# Shaping an antibody Fv against a plant cytochrome c oxidase subunit

The surface this antibody Fv covers is made of helices and a connecting loop, with acidic and basic side chains surrounding a small nonpolar patch. It belongs to a cytochrome c oxidase subunit from green plants (Viridiplantae), and the sequence may represent only one domain.

Target sequence: MVDLETAPADMRFPFTNQTRHCYARYLEHIRCIQEKGENAPECEKFARYYRSICPSEWIERWDDQRKHGTFPGPI

Starting Fv: VH: QVQLQQSGPDVVRPGVSVKISCKGSGYTFIDRKMHWVKQSHAKSLEWIGVISPRSGKAKYNQKFKGKAAITVDKSSSTAYLELARLTSEDSAIYYCASESYFFVIAYWGQGTSVTVSS VL: DIVLTQSPATLSVTPGDSVSLSCRASQTVNKHLHWYQQKSHESPRLLIKYASTLQSGIPSRFSGSGSGTDFTLSINSVETEDFGMYFCQQNYDDPDTFGAGTKLELK

Co-folded model of the target and the binder:
């Protein structure tokens, strides 16, 4: 699961590029499925990207925020 | 194409437990939460609970706490519903159903009939 | 728990008729109201999500409207394959709940 070494909780510099990269890949997937449909094969690559670099706890938190309308991103 | 394949029907005596399996394919199992829904003879649908395959954390309808246990095995892409201390009121069809990426119950298994017979 | 009340319990129609099915929530569910079809001996199928958004692969004769507590599923020109049960479901507040359903049947 997520720990402090891989999470953006304290916002220390060693994790900043990883956080931006993870967040960008998460958003790419959501944008793709919104435009093309959630089962579109061309969107699966974006899901594989964020799955490989994002801690599970970040994904779960962001999913929960999207469901409740509190997600801090443009979607 | 999302597919959910459930284990076959069970006919059991009162007081025993059953465990229903639900194998997901055609999608990445950890990406979508798995729900369990009971459909009784009156055709009413009751939500039992949901599990995140990513974390293994489950949330239950209070009505089914102590009756139902939801688990997953990520390595086999399979979710399980265990029903304890069965009575005739537990006789129903039980569905697994996966969420869409938009948090809606969207894809349903074929259902598993459980019959509790004295 | 949020109670969803569907009416009518049964609709008897001829193919080609247009119909509306009602679902009323005991408290606001905002737009978190979804519609499912269940034909005889089949699993439910998602038709409409978030009150009005048609699920991919569902014919355009199906539509949904409403928000808050009062929701409608409409079928424009019923076809023979449309007969069966229709359920509404909310996931706004725990636990998720379903309506008792409306049976659409041949007159």
């Amino acid at each position: 699961m997520v720990d402090l070494e891989t999470a953006p909780a304290d916002m220390r510099f060693p994790f900043t590029n990883q956080t931006r990269h993870c967040y960008a890949r998460y958003l790419e997937h959501i944008r793709c499925i919104q435009e093309k449909g959630e089962n579109a094969p061309e969107c699966e690559k974006f899901a594989r990207y964020y799955r490989s670099i994002c801690p599970s706890e970040w994904i779960e938190r962001w999913d929960d925020q999207r469901k409740h309308g509190t997600f801090p991103g443009p979607i | 194409q999302v597919q959910l394949q459930q284990s076959g029907p069970d006919v059991v005596r009162p007081g025993v437990s059953v465990k229903i399996s639900c194998k997901g394919s055609g999608y990445t199992f950890i990406d979508r939460k798995m729900h369990w829904v009971k459909q009784s003879h009156a055709k009413s649908l009751e939500w039992i609970g949901v599990i995140s395959p990513r974390s293994g954390k489950a949330k239950y309808n209070q009505k089914f706490k102590g009756k139902a246990a939801i688990t997953v095995d990520k390595s086999s892409s399979t979710a399980y519903l265990e029903l304890a201390r069965l009575t005739s009121e537990d006789s129903a069809i039980y569905y697994c159903a996966s969420e869409s990426y938009f948090f809606v119950i969207a894809y349903w298994g074929q259902g598993t009939s459980v019959t509790v017979s004295s | 728990d949020i109670v969803l009340t569907q009416s009518p319990a049964t609709l008897s129609v001829t193919p080609g008729d247009s119909v509306s099915l009602s679902c009323r929530a005991s408290q606001t569910v905002n737009k978190h109201l979804h519609w499912y079809q269940q034909k005889s001996h089949e699993s439910p199928r998602l038709l409409i999500k978030y009150a009005s958004t048609l699920q991919s692969g569902i014919p355009s004769r199906f539509s949904g409207s409403g928000s808050g507590t009062d929701f409608t599923l409409s079928i424009n020109s019923v076809e023979t394959e449309d007969f069966g049960m229709y359920f509404c479901q909310q996931n706004y507040d725990d636990p998720d709940t379903f309506g008792a359903g409306t049976k659409l049947e041949l007159k």

Every structure and binding effect described here is a computational prediction, not a measurement. Residues are numbered sequentially along each chain, with no antibody numbering scheme. Each round is compared with the working design, the best one so far.

## Round 1

Does heavy-chain T28→L retain, exceed or fall short of the starting design's predicted binding?

It roughly retains it, and the working design stays unchanged. In CDR-H1, threonine hydrogen-bonds to target E44 and rests against R51. Leucine instead lies along target E44, A47 and R48, while heavy-chain D31 loses its salt bridge to target R51. The added nonpolar contact may offset the polar losses.

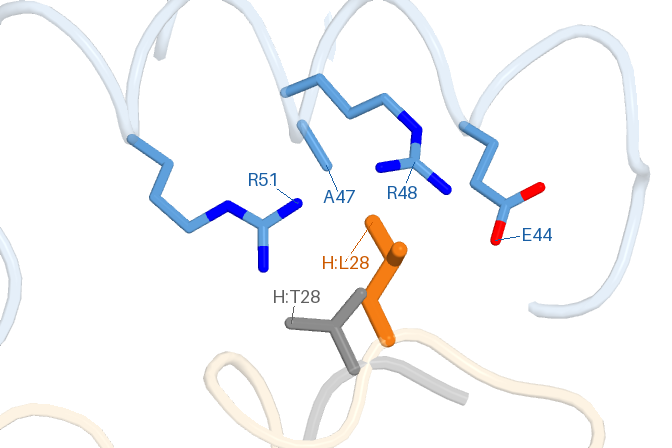
Heavy-chain T28→L near target E44, A47, R48 and R51, with the old side chain gray, the new one orange and target residues blue. These views use one predicted model apiece and draw its polar contacts as dashes; the description keeps to bonds found in a majority of the models.

## Round 2

Would heavy-chain D31→E count as affinity maturation?

No, it erodes predicted affinity. Glutamate keeps this CDR-H1 position's salt bridge to target R51 and adds contact with target Y50. The contacts do not explain the decline, though a longer, more flexible side chain may cost more to hold in place.

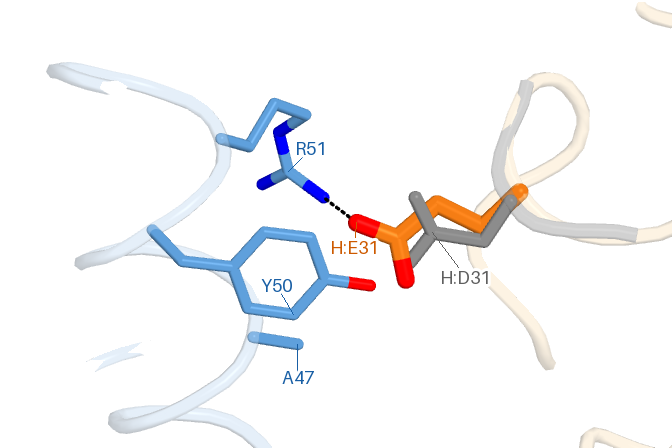
Heavy-chain D31→E beside target A47, Y50 and R51.

## Round 3

Would light-chain K31→H/H32→L/D96→Y bind more weakly or more strongly?

More strongly, the prediction says, and this becomes the working design. These positions previously offered only a glancing contact from H32 to target K67. Now, in CDR-L1, L32 settles against target K67 and H68, and H31 brushes both. In CDR-L3, Y96 hydrogen-bonds to K67. Heavy-chain contacts also shift, growing around target E38 and thinning at R51 and E60.

Lysine has a greasy stem and a charged tip, so a leucine and a hydroxyl plausibly suit it, but no single substitution can take the credit.

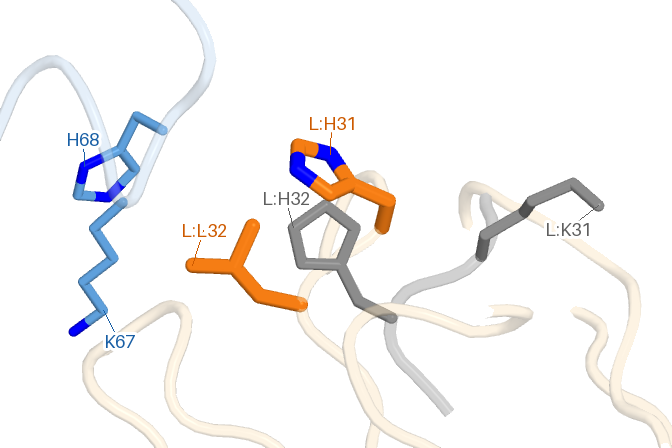
Light-chain H32→L and K31→H beside target K67 and H68.

## Round 4

How does heavy-chain D31→F with light-chain Q55→L/N91→S compare with the working design?

Its predicted binding falls short. F31 lies against target R48 and R51 but cannot form aspartate's salt bridge. L55 loses a faint CDR-L2 contact with target E38. In CDR-L3, S91 keeps the backbone hydrogen bond to target K67 but loses asparagine's close fit against it. The whole pose shifts, making blame hard to assign.

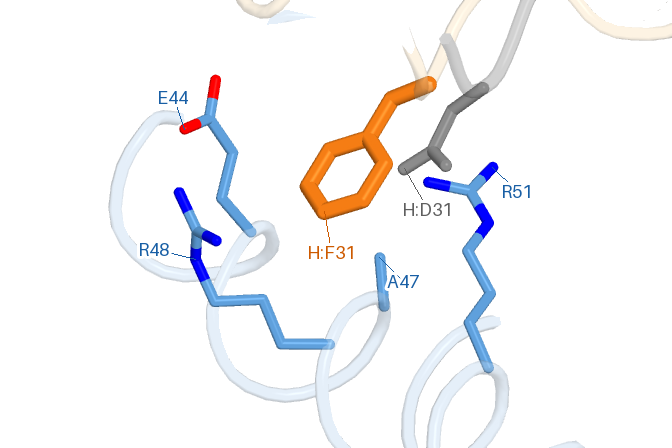
Heavy-chain D31→F among target E44, A47, R48 and R51.

## Round 5

Does heavy-chain Y101→M/Y107→R with light-chain L32→I mature affinity?

No, predicted affinity drops sharply. In CDR-H3, M101 still covers target I33 but gives up tyrosine's contacts with H29 and E44. R107 loses the hydrogen bonds to target E38 and N39, despite a charge that might seem suited to glutamate. Light-chain I32 no longer engages target K67 or H68. Any of these losses could contribute.

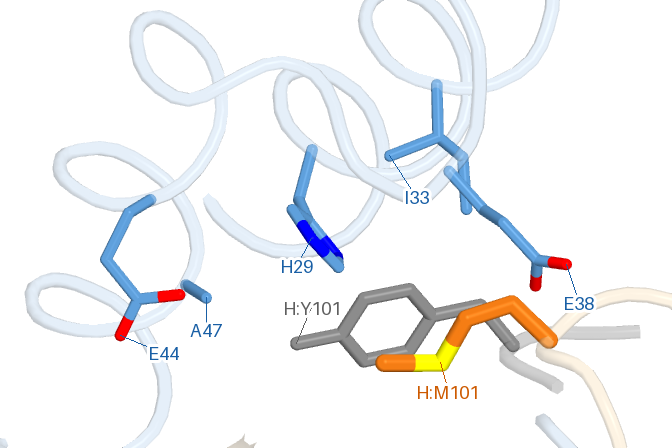
Heavy-chain Y101→M with target H29, I33, E38, E44 and A47.

## Round 6

Would heavy-chain F102→L/F103→L/Y107→F weaken binding or strengthen it?

Weaken it greatly, by prediction. Within CDR-H3, L102 keeps target E38 but loses I33, while L103 retains phenylalanine's partners, target D63, R66 and K67. Lacking a hydroxyl, F107 cannot hydrogen-bond to target E38 and N39. The changes at 102 and 107 are the likelier causes, though neither is isolated.

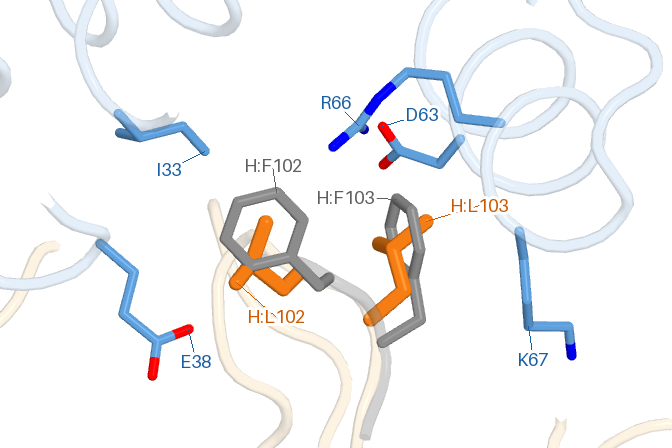
Heavy-chain F103→L and F102→L against target I33, E38, D63, R66 and K67.

## Round 7

Does heavy-chain D31→W/S100→R with light-chain L32→Y match, beat or trail the working design?

It trails far behind in predicted binding. No reliable arrangement of the complex emerges, so the new contacts are unknown. All the replacements are bulkier, and crowding is possible where heavy-chain D31 paired with target R51, S100 grazed target E38, and light-chain L32 met target K67 and H68.

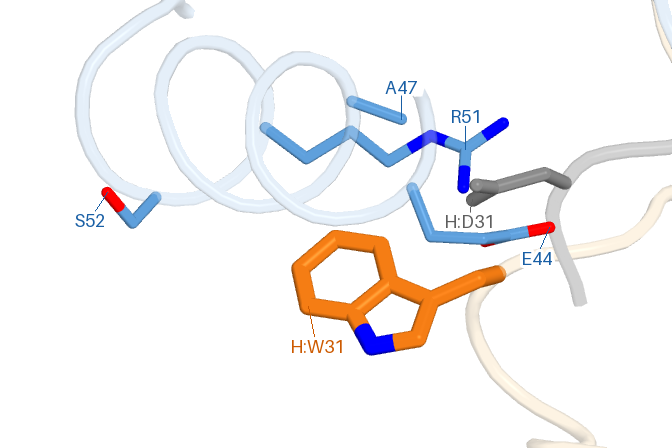
Heavy-chain D31→W with target E44, A47, R51 and S52.

## Round 8

Would heavy-chain Y101→L be an affinity-maturing substitution?

Yes, predicted affinity rises, and leucine joins the working design. It keeps contact with target I33 and the backbone hydrogen bond to E38, and now nestles against E38 too. Tyrosine's links to target H29, E44 and R66 disappear, while heavy-chain R32 gains a salt bridge to target E38. Leucine's shape may fit between I33 and the glutamate's stem well enough to outweigh the lost bonds.

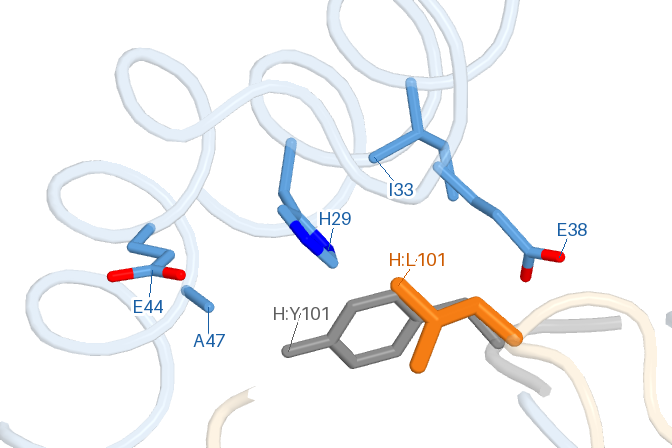
Heavy-chain Y101→L with target H29, I33, E38, E44 and A47.

## Round 9

Would heavy-chain D31→R/R32→Y/F103→W bind more weakly or more strongly?

Much more weakly, in the model. R31 trades the salt bridge with target R51 for one with E44 and hydrogen-bonds to H29. Y32 still bonds to the backbone of target E38, but loses arginine's salt bridge there and its hydrogen bond to N39. W103 keeps the same partners. Heavy-chain Y107 also lets go of target E38 and N39, suggesting that a loosened hold on this loop matters.

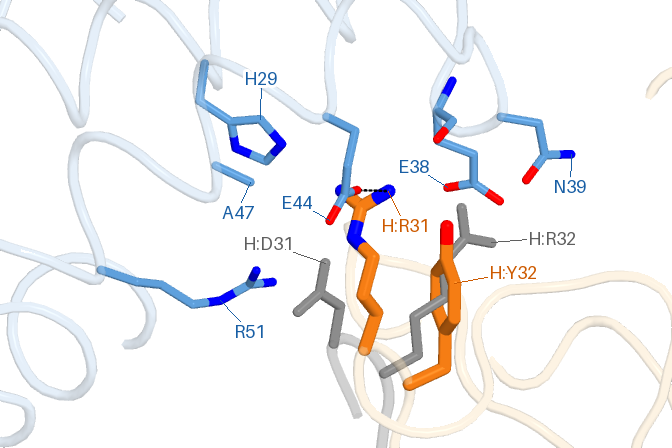
Heavy-chain D31→R/R32→Y near target H29, E38, N39, E44, A47 and R51.

## Round 10

Does light-chain N91→D retain, exceed or fall short of the working design's predicted binding?

It falls short. Aspartate gains a salt bridge to target K67 but loses the backbone hydrogen bond to it, and light-chain L32 and Y92 slip off target H68. The new charge pair apparently does not repay the disturbed fit around it.

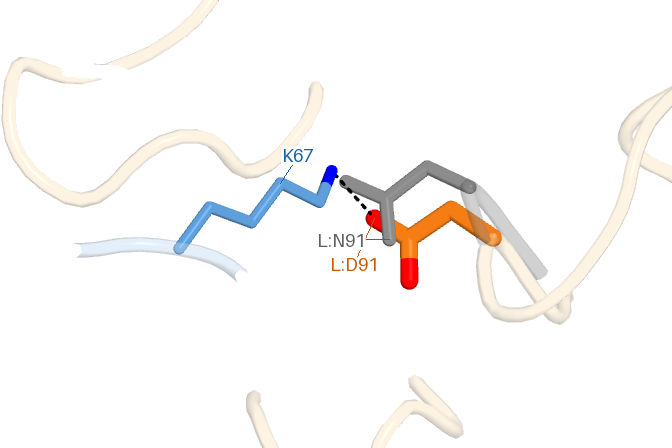
Light-chain N91→D beside target K67.

## Round 11

Does light-chain Y92→S mature affinity?

No, predicted affinity stays about flat, and tyrosine is kept. Y92 in CDR-L3 leans against target H68 and makes a backbone hydrogen bond with it, whereas serine only skims it. This contact appears to contribute little.

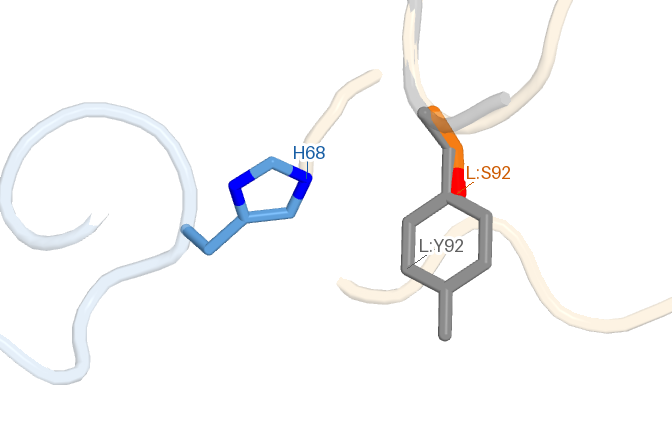
Light-chain Y92→S beside target H68.

## Round 12

Would light-chain N91→I weaken binding or strengthen it?

Weaken it severely, according to the prediction, which yields no dependable complex. Asparagine sat against target K67 with a backbone hydrogen bond. Together with the serine and aspartate variants, this suggests that the site prefers asparagine's particular shape and neutral polarity.

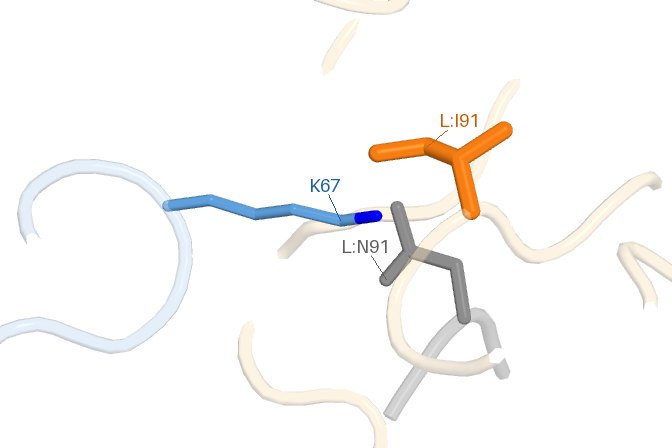
Light-chain N91→I with target K67.

## Round 13

How does heavy-chain T28→N/R54→Y/F103→H compare with the working design?

Its predicted binding is lower. N28 loses the hydrogen bond to target E44 and only grazes R48. In CDR-H2, Y54 removes a positive charge from beside target R51, bonds to that residue's backbone and reaches S56. H103 stays against target D63 and K67 but meets R66 through a hydrogen bond in place of phenylalanine's nonpolar contact. These mixed changes leave the cause unclear.

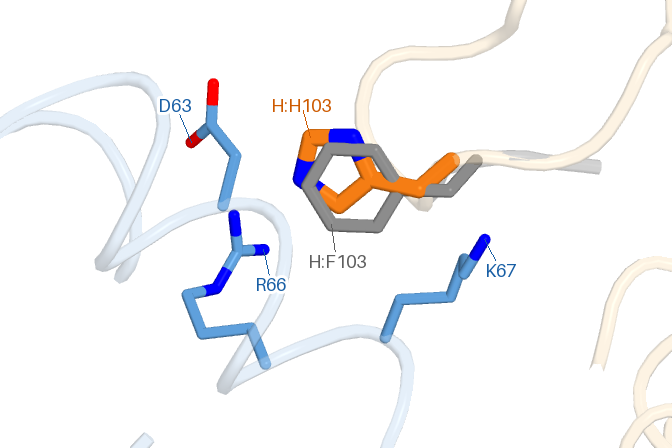
Heavy-chain F103→H against target D63, R66 and K67.

## Round 14

Would heavy-chain L101→H with light-chain H31→D/N91→D count as affinity maturation?

No, predicted affinity falls steeply, and the binder finds no convincing placement. Histidine brings polarity to where leucine covered target I33, and both aspartates replace residues near target K67. N91→D is already unfavorable alone, but each substitution's share here is unknown.

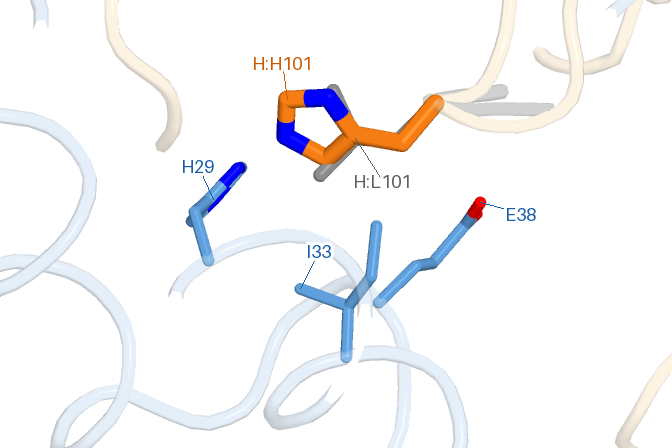
Heavy-chain L101→H with target H29, I33 and E38.

## Round 15

Would heavy-chain T28→P/I30→T with light-chain D94→Y bind more weakly or more strongly?

More strongly, by prediction, and all three enter the working design. Proline rests against target E44, replacing threonine's hydrogen bond. Heavy-chain 30 and light-chain 94 make no lasting target contact before or after, and heavy-chain R32 loses its salt bridge to target E38. The contacts do not account for the gain, although proline might stiffen CDR-H1.

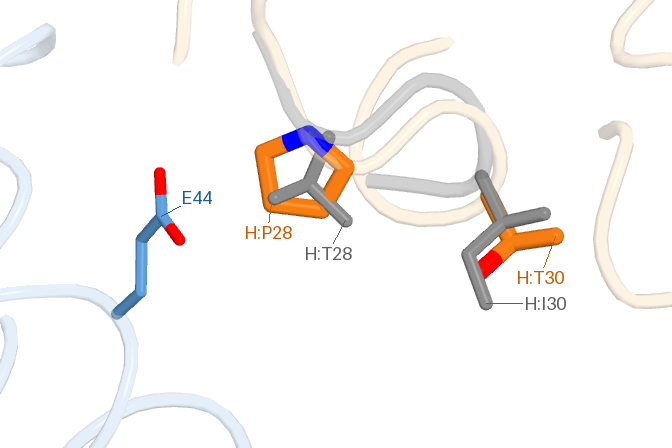
Heavy-chain T28→P/I30→T near target E44.

## Round 16

Does light-chain Y50→F retain, exceed or fall short of the working design's predicted binding?

It falls short. Removing this CDR-L2 hydroxyl ends a faint contact with target K67, and heavy-chain F102 loses touch with target E38. The tyrosine may help by supporting CDR-H3.

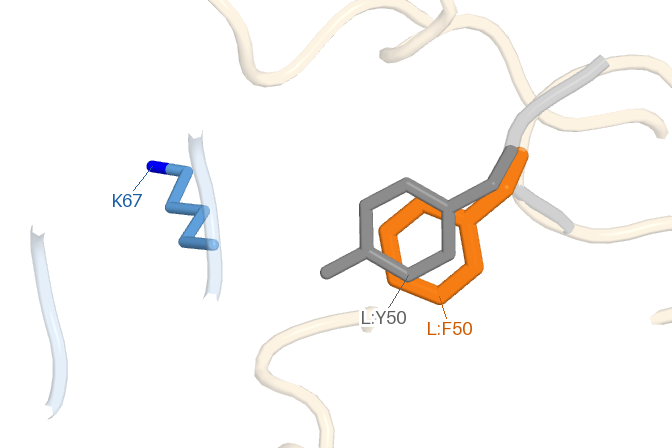
Light-chain Y50→F near target K67.

## Round 17

Does heavy-chain D31→Y mature affinity?

No, it lowers predicted affinity. Tyrosine lies against target A47 and R51, with a backbone hydrogen bond to R51, but forfeits the salt bridge. Heavy-chain R32 regains its charge pairing with target E38, to no overall benefit. Since glutamate also fares worse, this position seems to need both aspartate's charge and its short length.

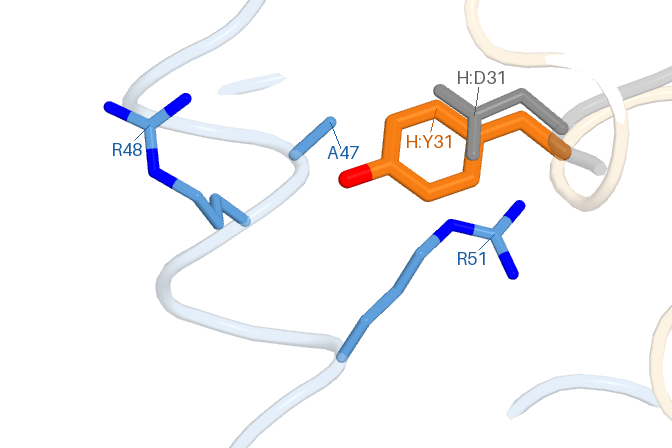
Heavy-chain D31→Y beside target A47, R48 and R51.

## Round 18

Would heavy-chain L101→V/F102→T with light-chain Y96→H weaken binding or strengthen it?

Weaken it greatly, the model indicates. V101 preserves leucine's contacts, but T102 loses phenylalanine's coverage of target I33, Q34 and E38. Light-chain H96 merely brushes target K67, where tyrosine formed a hydrogen bond. The shorter side chains at 102 and 96 probably cannot reach their partners, though their effects are not separated.

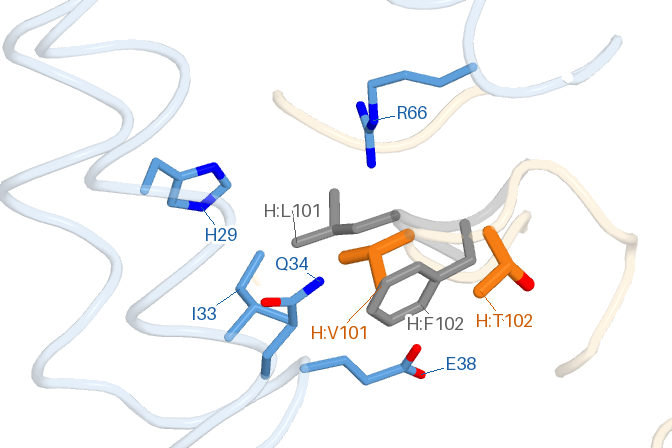
Heavy-chain L101→V/F102→T with target H29, I33, Q34, E38 and R66.

## What does this target want from a binder?

The best design comes from round 15 and carries heavy-chain T28→P/I30→T/Y101→L and light-chain K31→H/H32→L/D94→Y/D96→Y. Its predicted binding is far better than the starting design's, and its interface is modelled with confidence.

Final Fv: VH: QVQLQQSGPDVVRPGVSVKISCKGSGYPFTDRKMHWVKQSHAKSLEWIGVISPRSGKAKYNQKFKGKAAITVDKSSSTAYLELARLTSEDSAIYYCASESLFFVIAYWGQGTSVTVSS VL: DIVLTQSPATLSVTPGDSVSLSCRASQTVNHLLHWYQQKSHESPRLLIKYASTLQSGIPSRFSGSGSGTDFTLSINSVETEDFGMYFCQQNYDYPYTFGAGTKLELK

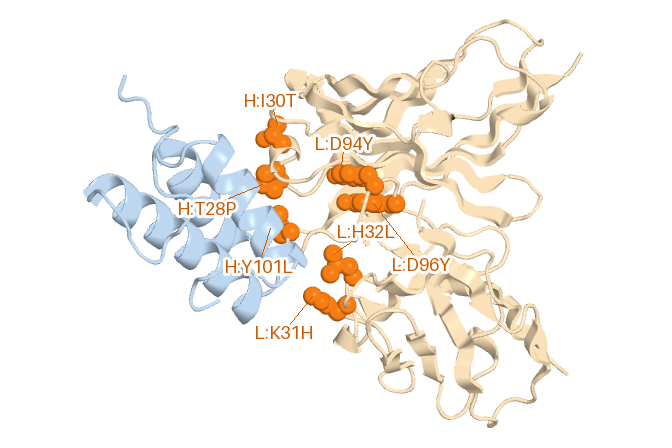
The whole final complex, with the target pale blue, the binder pale orange and side chains that differ from the start as orange spheres.

Around target I33, Q34 and E38, the predictions favor nonpolar cover from heavy-chain L101 and F102. They favor hydrogen-bond donors for the E38 and N39 loop, supplied by heavy-chain R32 and Y107, and a short acid, heavy-chain D31, opposite target R51.

On the helix bearing target D63, R66, K67 and H68, they favor neutral partners. Heavy-chain F103 and light-chain L32 provide nonpolar surface, while light-chain N91 and Y96 hydrogen-bond to K67, with light-chain Y50 nearby. Support is firmest for heavy-chain D31 and L101 and light-chain Y50 and N91, each tested alone. Heavy-chain 28 and light-chain 92 appear more tolerant.

The predictions argue against enlarging heavy-chain 31, putting an acid or a branched hydrocarbon at light-chain 91, and removing the hydroxyl of light-chain Y50. They also disfavor combinations that shrink heavy-chain F102 or break heavy-chain Y107's hydrogen bonds. On this charged surface, they give little reason to add a salt bridge at the expense of the surrounding fit.